Variants of a minibinder against a DUF2188 domain-containing protein

The target was a DUF2188 domain-containing protein from Phenylobacterium.

Target sequence: MAQPVQLEIRVRNGAWILQRDGDDVRPYGHADEAVHDAVRLAHDLIHTGQPAEVRLEAAAGKLIEVDLAEPGRVAGADGGEERSAVVPDRSPSA

Starting binder sequence: MTRLERRVRRYRRRLEEQRELRRMAEKIMRGATPREYRFLRYLGRQLSRLSDEELVDLMESIVENPPEDNLQAYYNYTSFLILKEIFEERNA

The two are predicted to dock like this:
């Protein structure tokens, strides 16, 4: 029985840090990039049969769950404008 | 005034005494980028899922844990403002 992979986004050392099961994966200059990548990674893991969860630091060390059915850039209602549901990872032209 | 409302007023006063967070508030007032506004709206939607008690507990955590750098100061201050706005609209 597989334990869910924990993907956590925290603010540390002047950057947004994606962590996987407590280990730093990579830094991001913008929060939306970190959320986008974490959600995409979680979906990929789940697709391969590996449970996964995404959490975002909301206050000094306190984490809130990120709804995987509502990625950080869902079309229309999210901060990504009407056509932009998801900000591509590290692609500034997207 | 409820007990939670008194806590929110107390935490707001304590937050305003933190000079770094005031600097970040002034920066936000001068103009957040569209990207920053998009994330803050997203954050507001996530925080809106919390109960009133959870909202106030997070506001307390922000006040009790001063930021270690400018990014944390920005995030802590904006998170507090969003939490307070959600709480106040629910209890208006």
């Amino acid at each position: 029985m597989a334990q869910p992979v924990q993907l956590e986004i925290r603010v540390r050392n002047g950057a947004w840090i994606l962590q996987r099961d407590g280990d730093d994966v990579r830094p991001y200059g913008h929060a939306d990039e970190a959320v986008h990548d974490a959600v995409r990674l979680a979906h990929d893991l789940i697709h391969t049969g590996q449970p996964a969860e995404v959490r975002l630091e909301a206050a000094a060390g306190k984490l809130i769950e990120v709804d995987l059915a509502e990625p950080g850039r869902v079309a229309g209602a999210d901060g990504g404008e009407e056509r932009s549901a998801v900000v591509p990872d590290r692609s500034p032209s997207a | 005034m409820t007990r939670l409302e008194r806590r929110v007023r107390r935490y707001r006063r304590r937050l305003e005494e933190q000079r770094e967070l005031r600097r970040m508030a002034e920066k936000i007032m001068r103009g957040a980028t569209p990207r920053e506004y998009r994330f803050l709206r997203y954050l507001g939607r996530q925080l809106s899922r919390l109960s009133d008690e959870e909202l106030v507990d997070l506001m307390e955590s922000i006040v009790e844990n001063p930021p270690e750098d400018n990014l944390q100061a920005y995030y802590n201050y904006t998170s507090f403002l969003i939490l307070k706005e959600i709480f106040e609209e629910r209890n208006a």

All structures and effects on binding described here were computational predictions, not measurements.

1. R35Q changed a binder arginine that lay against target H30 and formed salt bridges with D32 and E33. The predicted verdict was inconsequential, and the start remained the running best. In a shifted pose, glutamine still touched target H30 and hydrogen-bonded to D32, which may have offset the lost charge pairing.

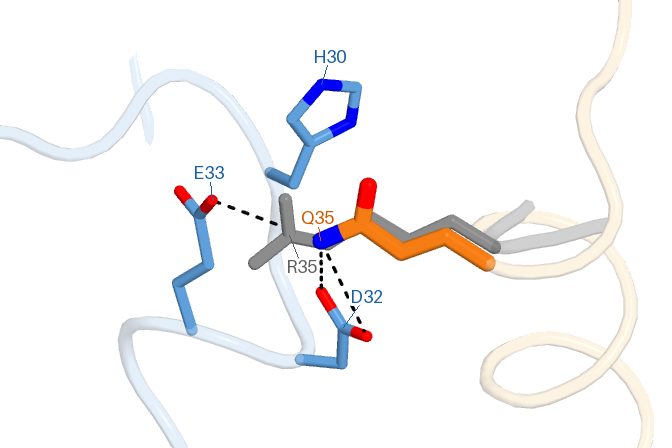
R35Q beside target H30, D32 and E33, with the old side chain gray, the new one orange and target residues blue. These views use one predicted model apiece and draw its polar contacts as dashes; a bond that most other predictions lack is treated as absent in the text.

2. D69T replaced a binder loop aspartate that hydrogen-bonded to the backbone of target G14. The modelled interaction kept the strength of the running best, and the change was not retained. Threonine only grazed G14, and binder Q72 lost its bond to the target V11 backbone, suggesting that neither bond was essential.

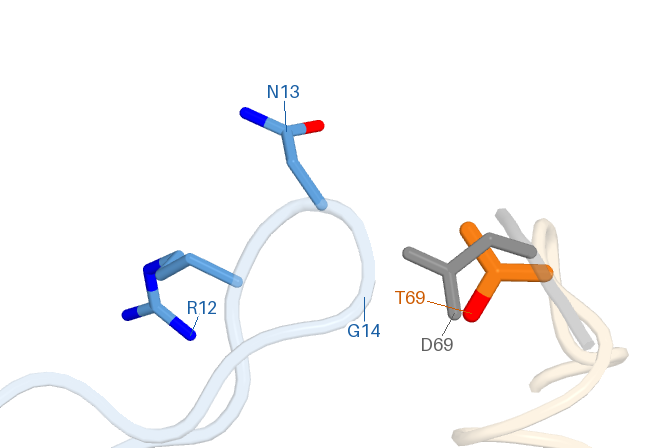
D69T beside target R12, N13 and G14.

3. Looked at F39L, in the binder's third helix, where phenylalanine rested against target W16 and A31. The predicted call was reduced binding. Leucine reached the same residues in a shifted pose, so the contacts alone did not explain the loss; a broad aromatic ring may have fitted this nonpolar patch more closely.

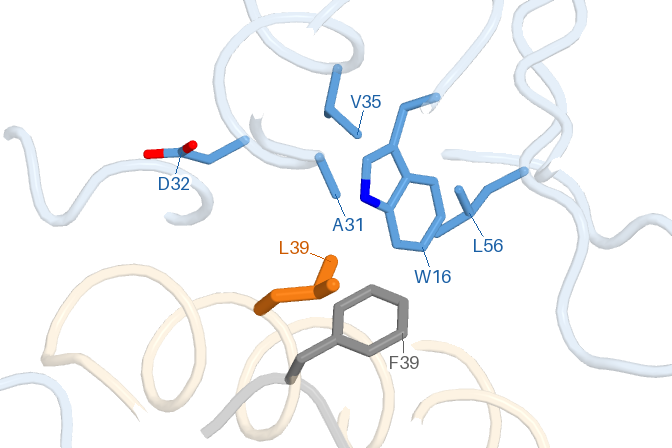
F39L among target W16, A31, D32, V35 and L56.

4. R35Q, Y75N and S79L came together. Binder R35 had touched target H30, D32 and E33, Y75 had contacted target V11, W16, E57 and A58, and S79 had bonded to the A58 backbone. The variant was expected to lose much of its affinity. No reliable pose emerged. Since R35Q alone was tolerated, suspicion fell on the lost ring at 75 or the added bulk at 79.

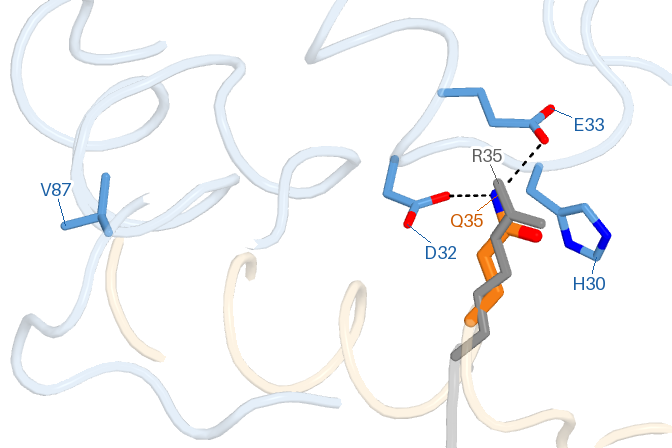
R35Q with target H30, D32, E33 and V87.

5. Considered Y75H, in the binder's fifth helix, where tyrosine leaned on target V11, W16 and A58 and bonded to the E57 backbone. It improved predicted binding and became the running best. Histidine kept those contacts and added a hydrogen bond to the A58 backbone, while a shifted pose brought binder R38 onto target A75 and G76. The smaller polar ring probably suited this stretch of target backbone better.

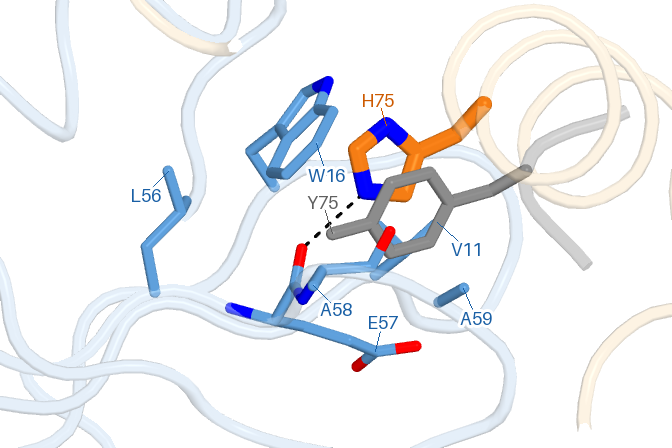
Y75H among target V11, W16, E57 and A58.

6. Y42A removed a binder ring that sat against target V35 and V74. Assessed for binding, the variant was predicted to hold far less strongly than the running best. Alanine reached only V74, the pose moved, and binder R45 and Q46 lost links to target E70 and D67, respectively. The large side chain apparently helped seat the third helix.

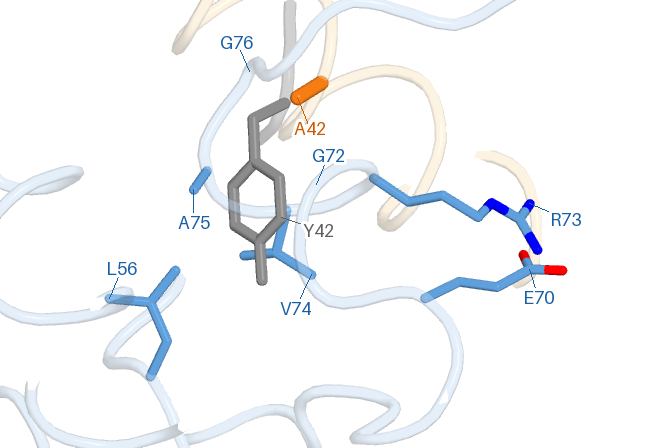
Y42A near target L56, E70, V74 and A75.

7. Y42V and D69Y altered the binder's contacts with target V35 and V74 and its loop bond to target G14. The computed verdict was strongly detrimental. The complex could not be modelled with confidence. Valine may have left a gap, as alanine seemed to, although a bulky tyrosine in the loop could also have contributed.

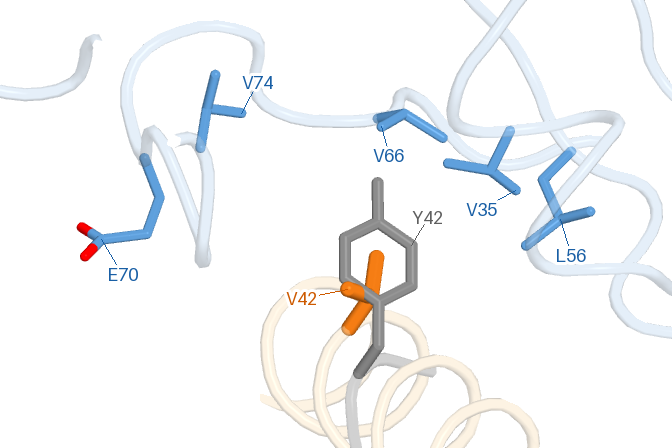
Y42V with target V35, L56, V66, E70 and V74.

8. Y42L and H75V made two binder rings aliphatic: Y42 had touched target V35 and V74, and H75 had touched target V11 and W16 and bonded to the E57 and A58 backbone. The modelled interaction lost much strength against the running best. In a shifted pose, leucine kept only V35, while valine lost V11 and both bonds. Valine's side chain cannot hydrogen-bond, a plausible cost, but the two changes were not separated.

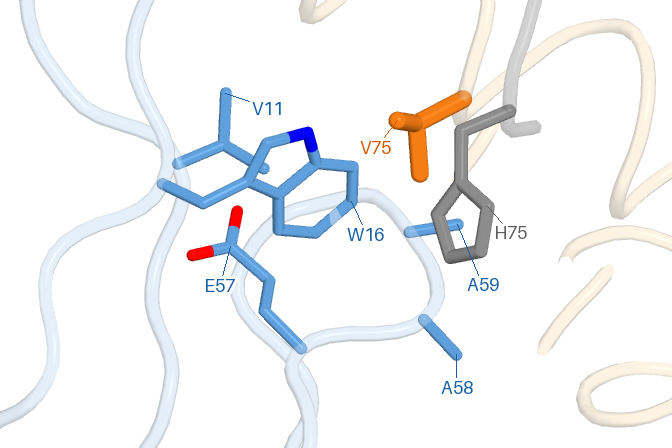
H75V among target V11, W16, E57 and A58.

9. Looked at Y42L, L47A and N76L together. Binder Y42 had met target V35 and V74, L47 had met target I64, and N76 had bonded to the target A60 backbone. The predicted call was reduced binding. Binder L42 and A47 hardly reached the target, whereas L76 settled against target A59. Thinner nonpolar packing along the third helix was the likely cost.

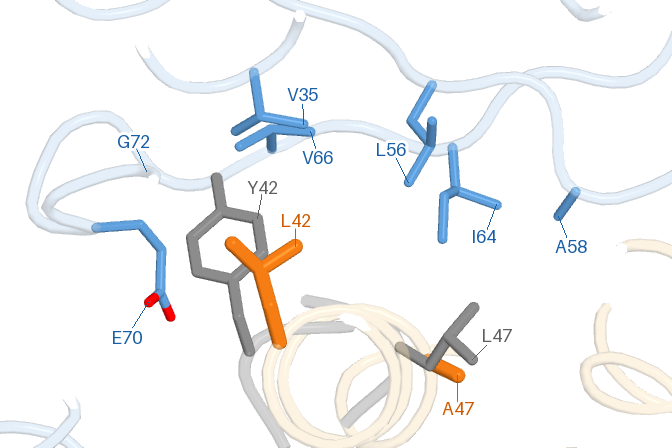
Y42L and L47A near target V35, L56, I64, V66 and E70.

10. F39R and E85N replaced the binder phenylalanine lying against target W16, A31, D32 and L56 and a glutamate touching target V86. The variant was expected to lose a great deal of affinity. The pose moved, arginine retained only A31, and asparagine made no lasting contact. A charge in a largely nonpolar patch was probably unfavorable, though it was not tested alone.

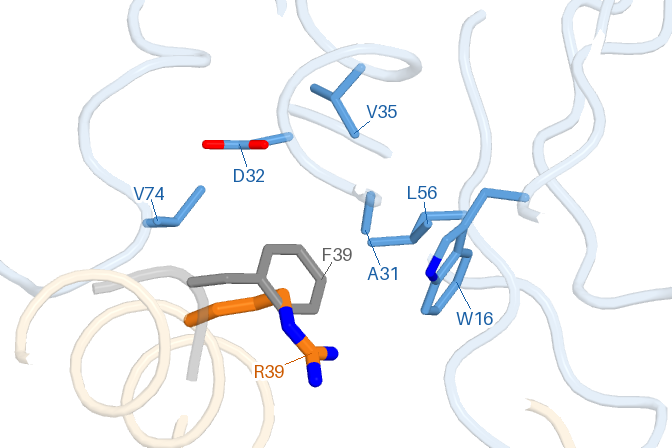
F39R among target W16, A31, D32 and L56.

11. Considered R45Q, I62Y and I82M. Binder R45 had paired with target E70 and touched A85, while binder I62 and I82 had rested on target A59 and P88. Predicted binding worsened greatly. Glutamine and methionine made no stable contact, and tyrosine merely brushed target A60. Tyrosine may have been too large for its site, but the three losses could not be disentangled.

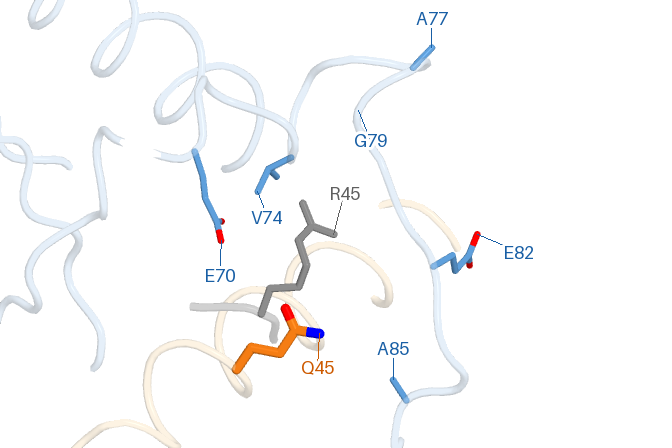
R45Q near target E70, V74, E82 and A85.

12. R45H and S48H replaced the binder arginine paired with target E70 and a serine that grazed target S84. This variant was computed to bind about as strongly as the running best and was not retained. Neither histidine held a target contact. The salt bridge therefore looked dispensable, which pointed toward the isoleucine changes as the trouble in variant 11.

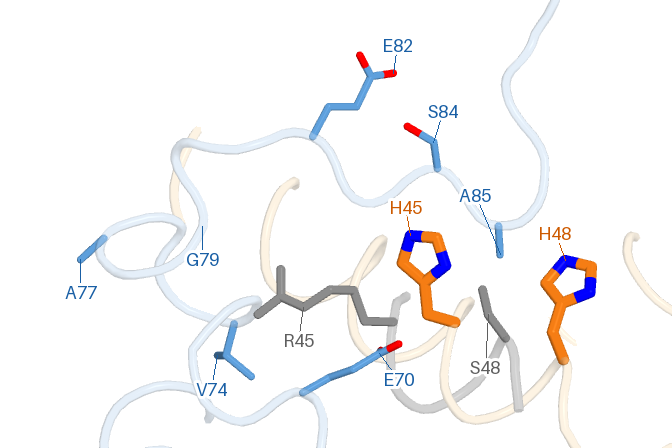
R45H and S48H near target E70, S84 and A85.

13. E36D shortened a binder glutamate with no lasting contact, and N76L replaced the asparagine bonded to the target A60 backbone. The predicted verdict was beneficial, and both were carried forward. In a shifted pose, aspartate lightly touched target H30 and leucine lay against target A59, although binder H75 lost its contacts with target A58. Covering A59 or placing an acid near H30 may have helped; neither change was isolated.

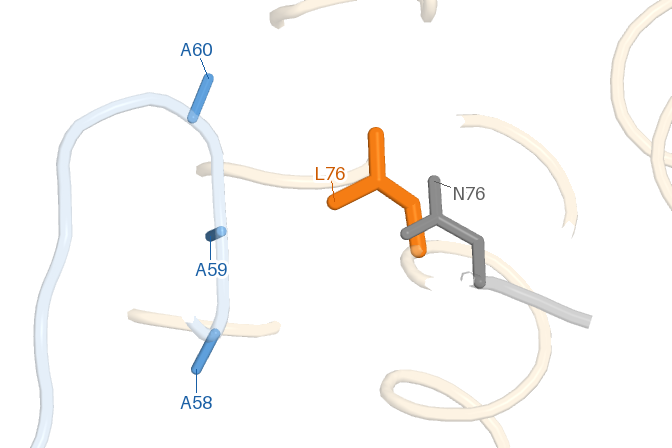
N76L beside target A58, A59 and A60.

14. R12A, Y42W and S48A came together. Binder R12 and S48 had no stable target contacts, and Y42 by now touched only target V35. The variant was expected to gain affinity and became the running best. Tryptophan spread across target V35, L56, V66, V74 and A75, while neither alanine engaged the target. Fuller coverage of this hydrophobic patch was the likeliest reason, though the alanines might also have steadied their helices.

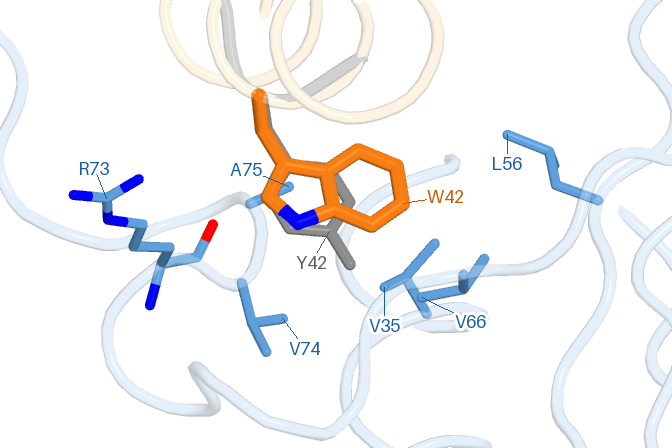
Y42W among target V35, L56, V66, V74 and A75.

15. Considered Y37F, D69E and S79N. Binder Y37 had skimmed target R90 and S91, D69 had bonded to the target G14 backbone, and S79 had grazed target A58. Predicted binding stayed about level, and none was kept. Phenylalanine made no lasting contact, glutamate preserved the G14 bond, and asparagine bonded to the A58 backbone. Binder R49 and Q72 lost bonds to the target backbone, perhaps cancelling any gain.

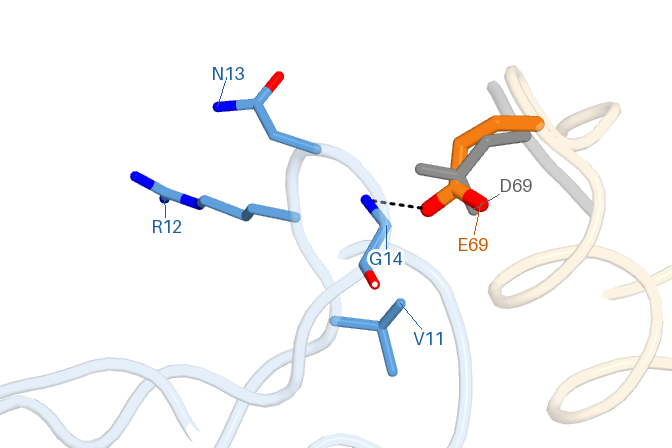
D69E beside target V11, R12, N13 and G14.

16. N65D put a charge on a binder loop residue resting against target A60. The variant was modelled as binding about as strongly as the running best, which stayed in place. Aspartate made the same contact, presumably because it closely matches asparagine in shape.

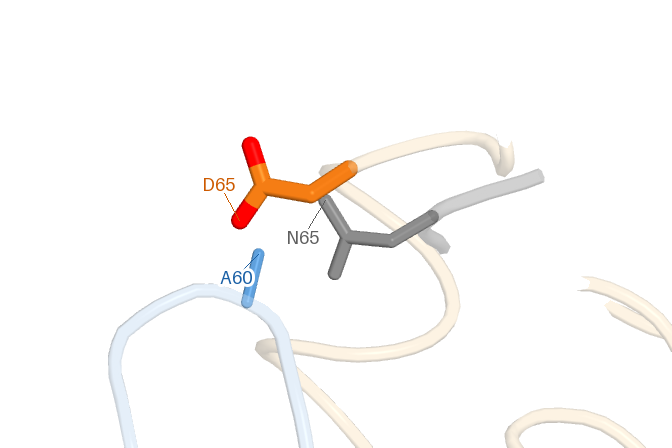
N65D beside target A60.

17. D36E, R41A and H75Y restored two starting residues and removed an arginine that had no stable contact. Binder D36 had hydrogen-bonded to target H30, and H75 had touched target V11 and W16 and bonded to the E57 backbone. The predicted verdict was detrimental. Glutamate lost the H30 bond, while tyrosine kept histidine's contacts and added target A58. The result agreed with the preference for histidine in variant 5, and the lost bond may have added to the cost.

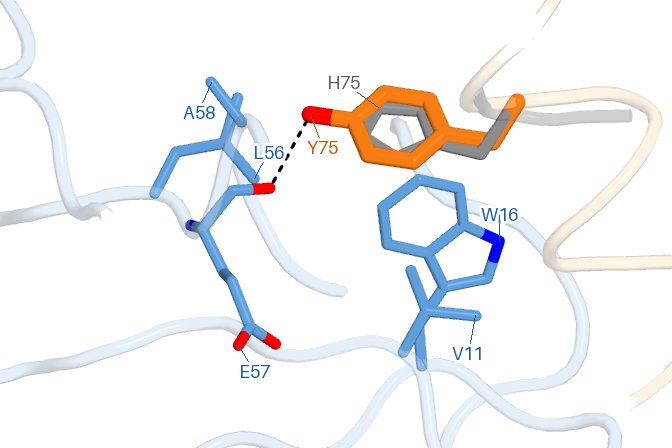
H75Y among target V11, W16, E57 and A58.

The overall best was variant 14, carrying R12A, E36D, Y42W, S48A, Y75H and N76L. It was predicted to bind far better than the start, with a confidently modelled interface.

Final binder sequence: MTRLERRVRRYARRLEEQRELRRMAEKIMRGATPRDYRFLRWLGRQLARLSDEELVDLMESIVENPPEDNLQAYHLYTSFLILKEIFEERNA

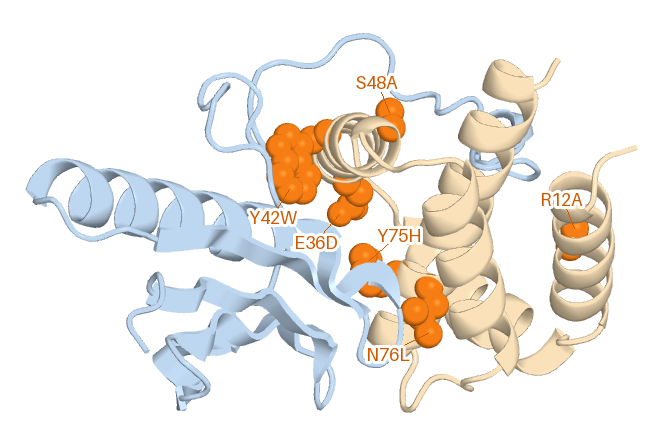
The final complex, with the target pale blue, the binder pale orange and side chains that differ from the start as orange spheres.

Against this target, the predictions favored rings at three binder positions: phenylalanine at 39 near target A31, tryptophan at 42 across the target's hydrophobic V35, L56, V66 and V74, and histidine at 75 against target V11 and W16, bonded to the E57 backbone. On evidence from combined changes only, they also favored aspartate at binder 36 near target H30, leucine at 47 against target I64, and aliphatic side chains at 62 and 76 near target A59. The binder's salt bridges at 35 and 45 and loop residues at 65 and 69 tolerated modest polar substitutions. The predictions argued against shrinking position 42, putting leucine or arginine at 39, or giving up the ring at 75.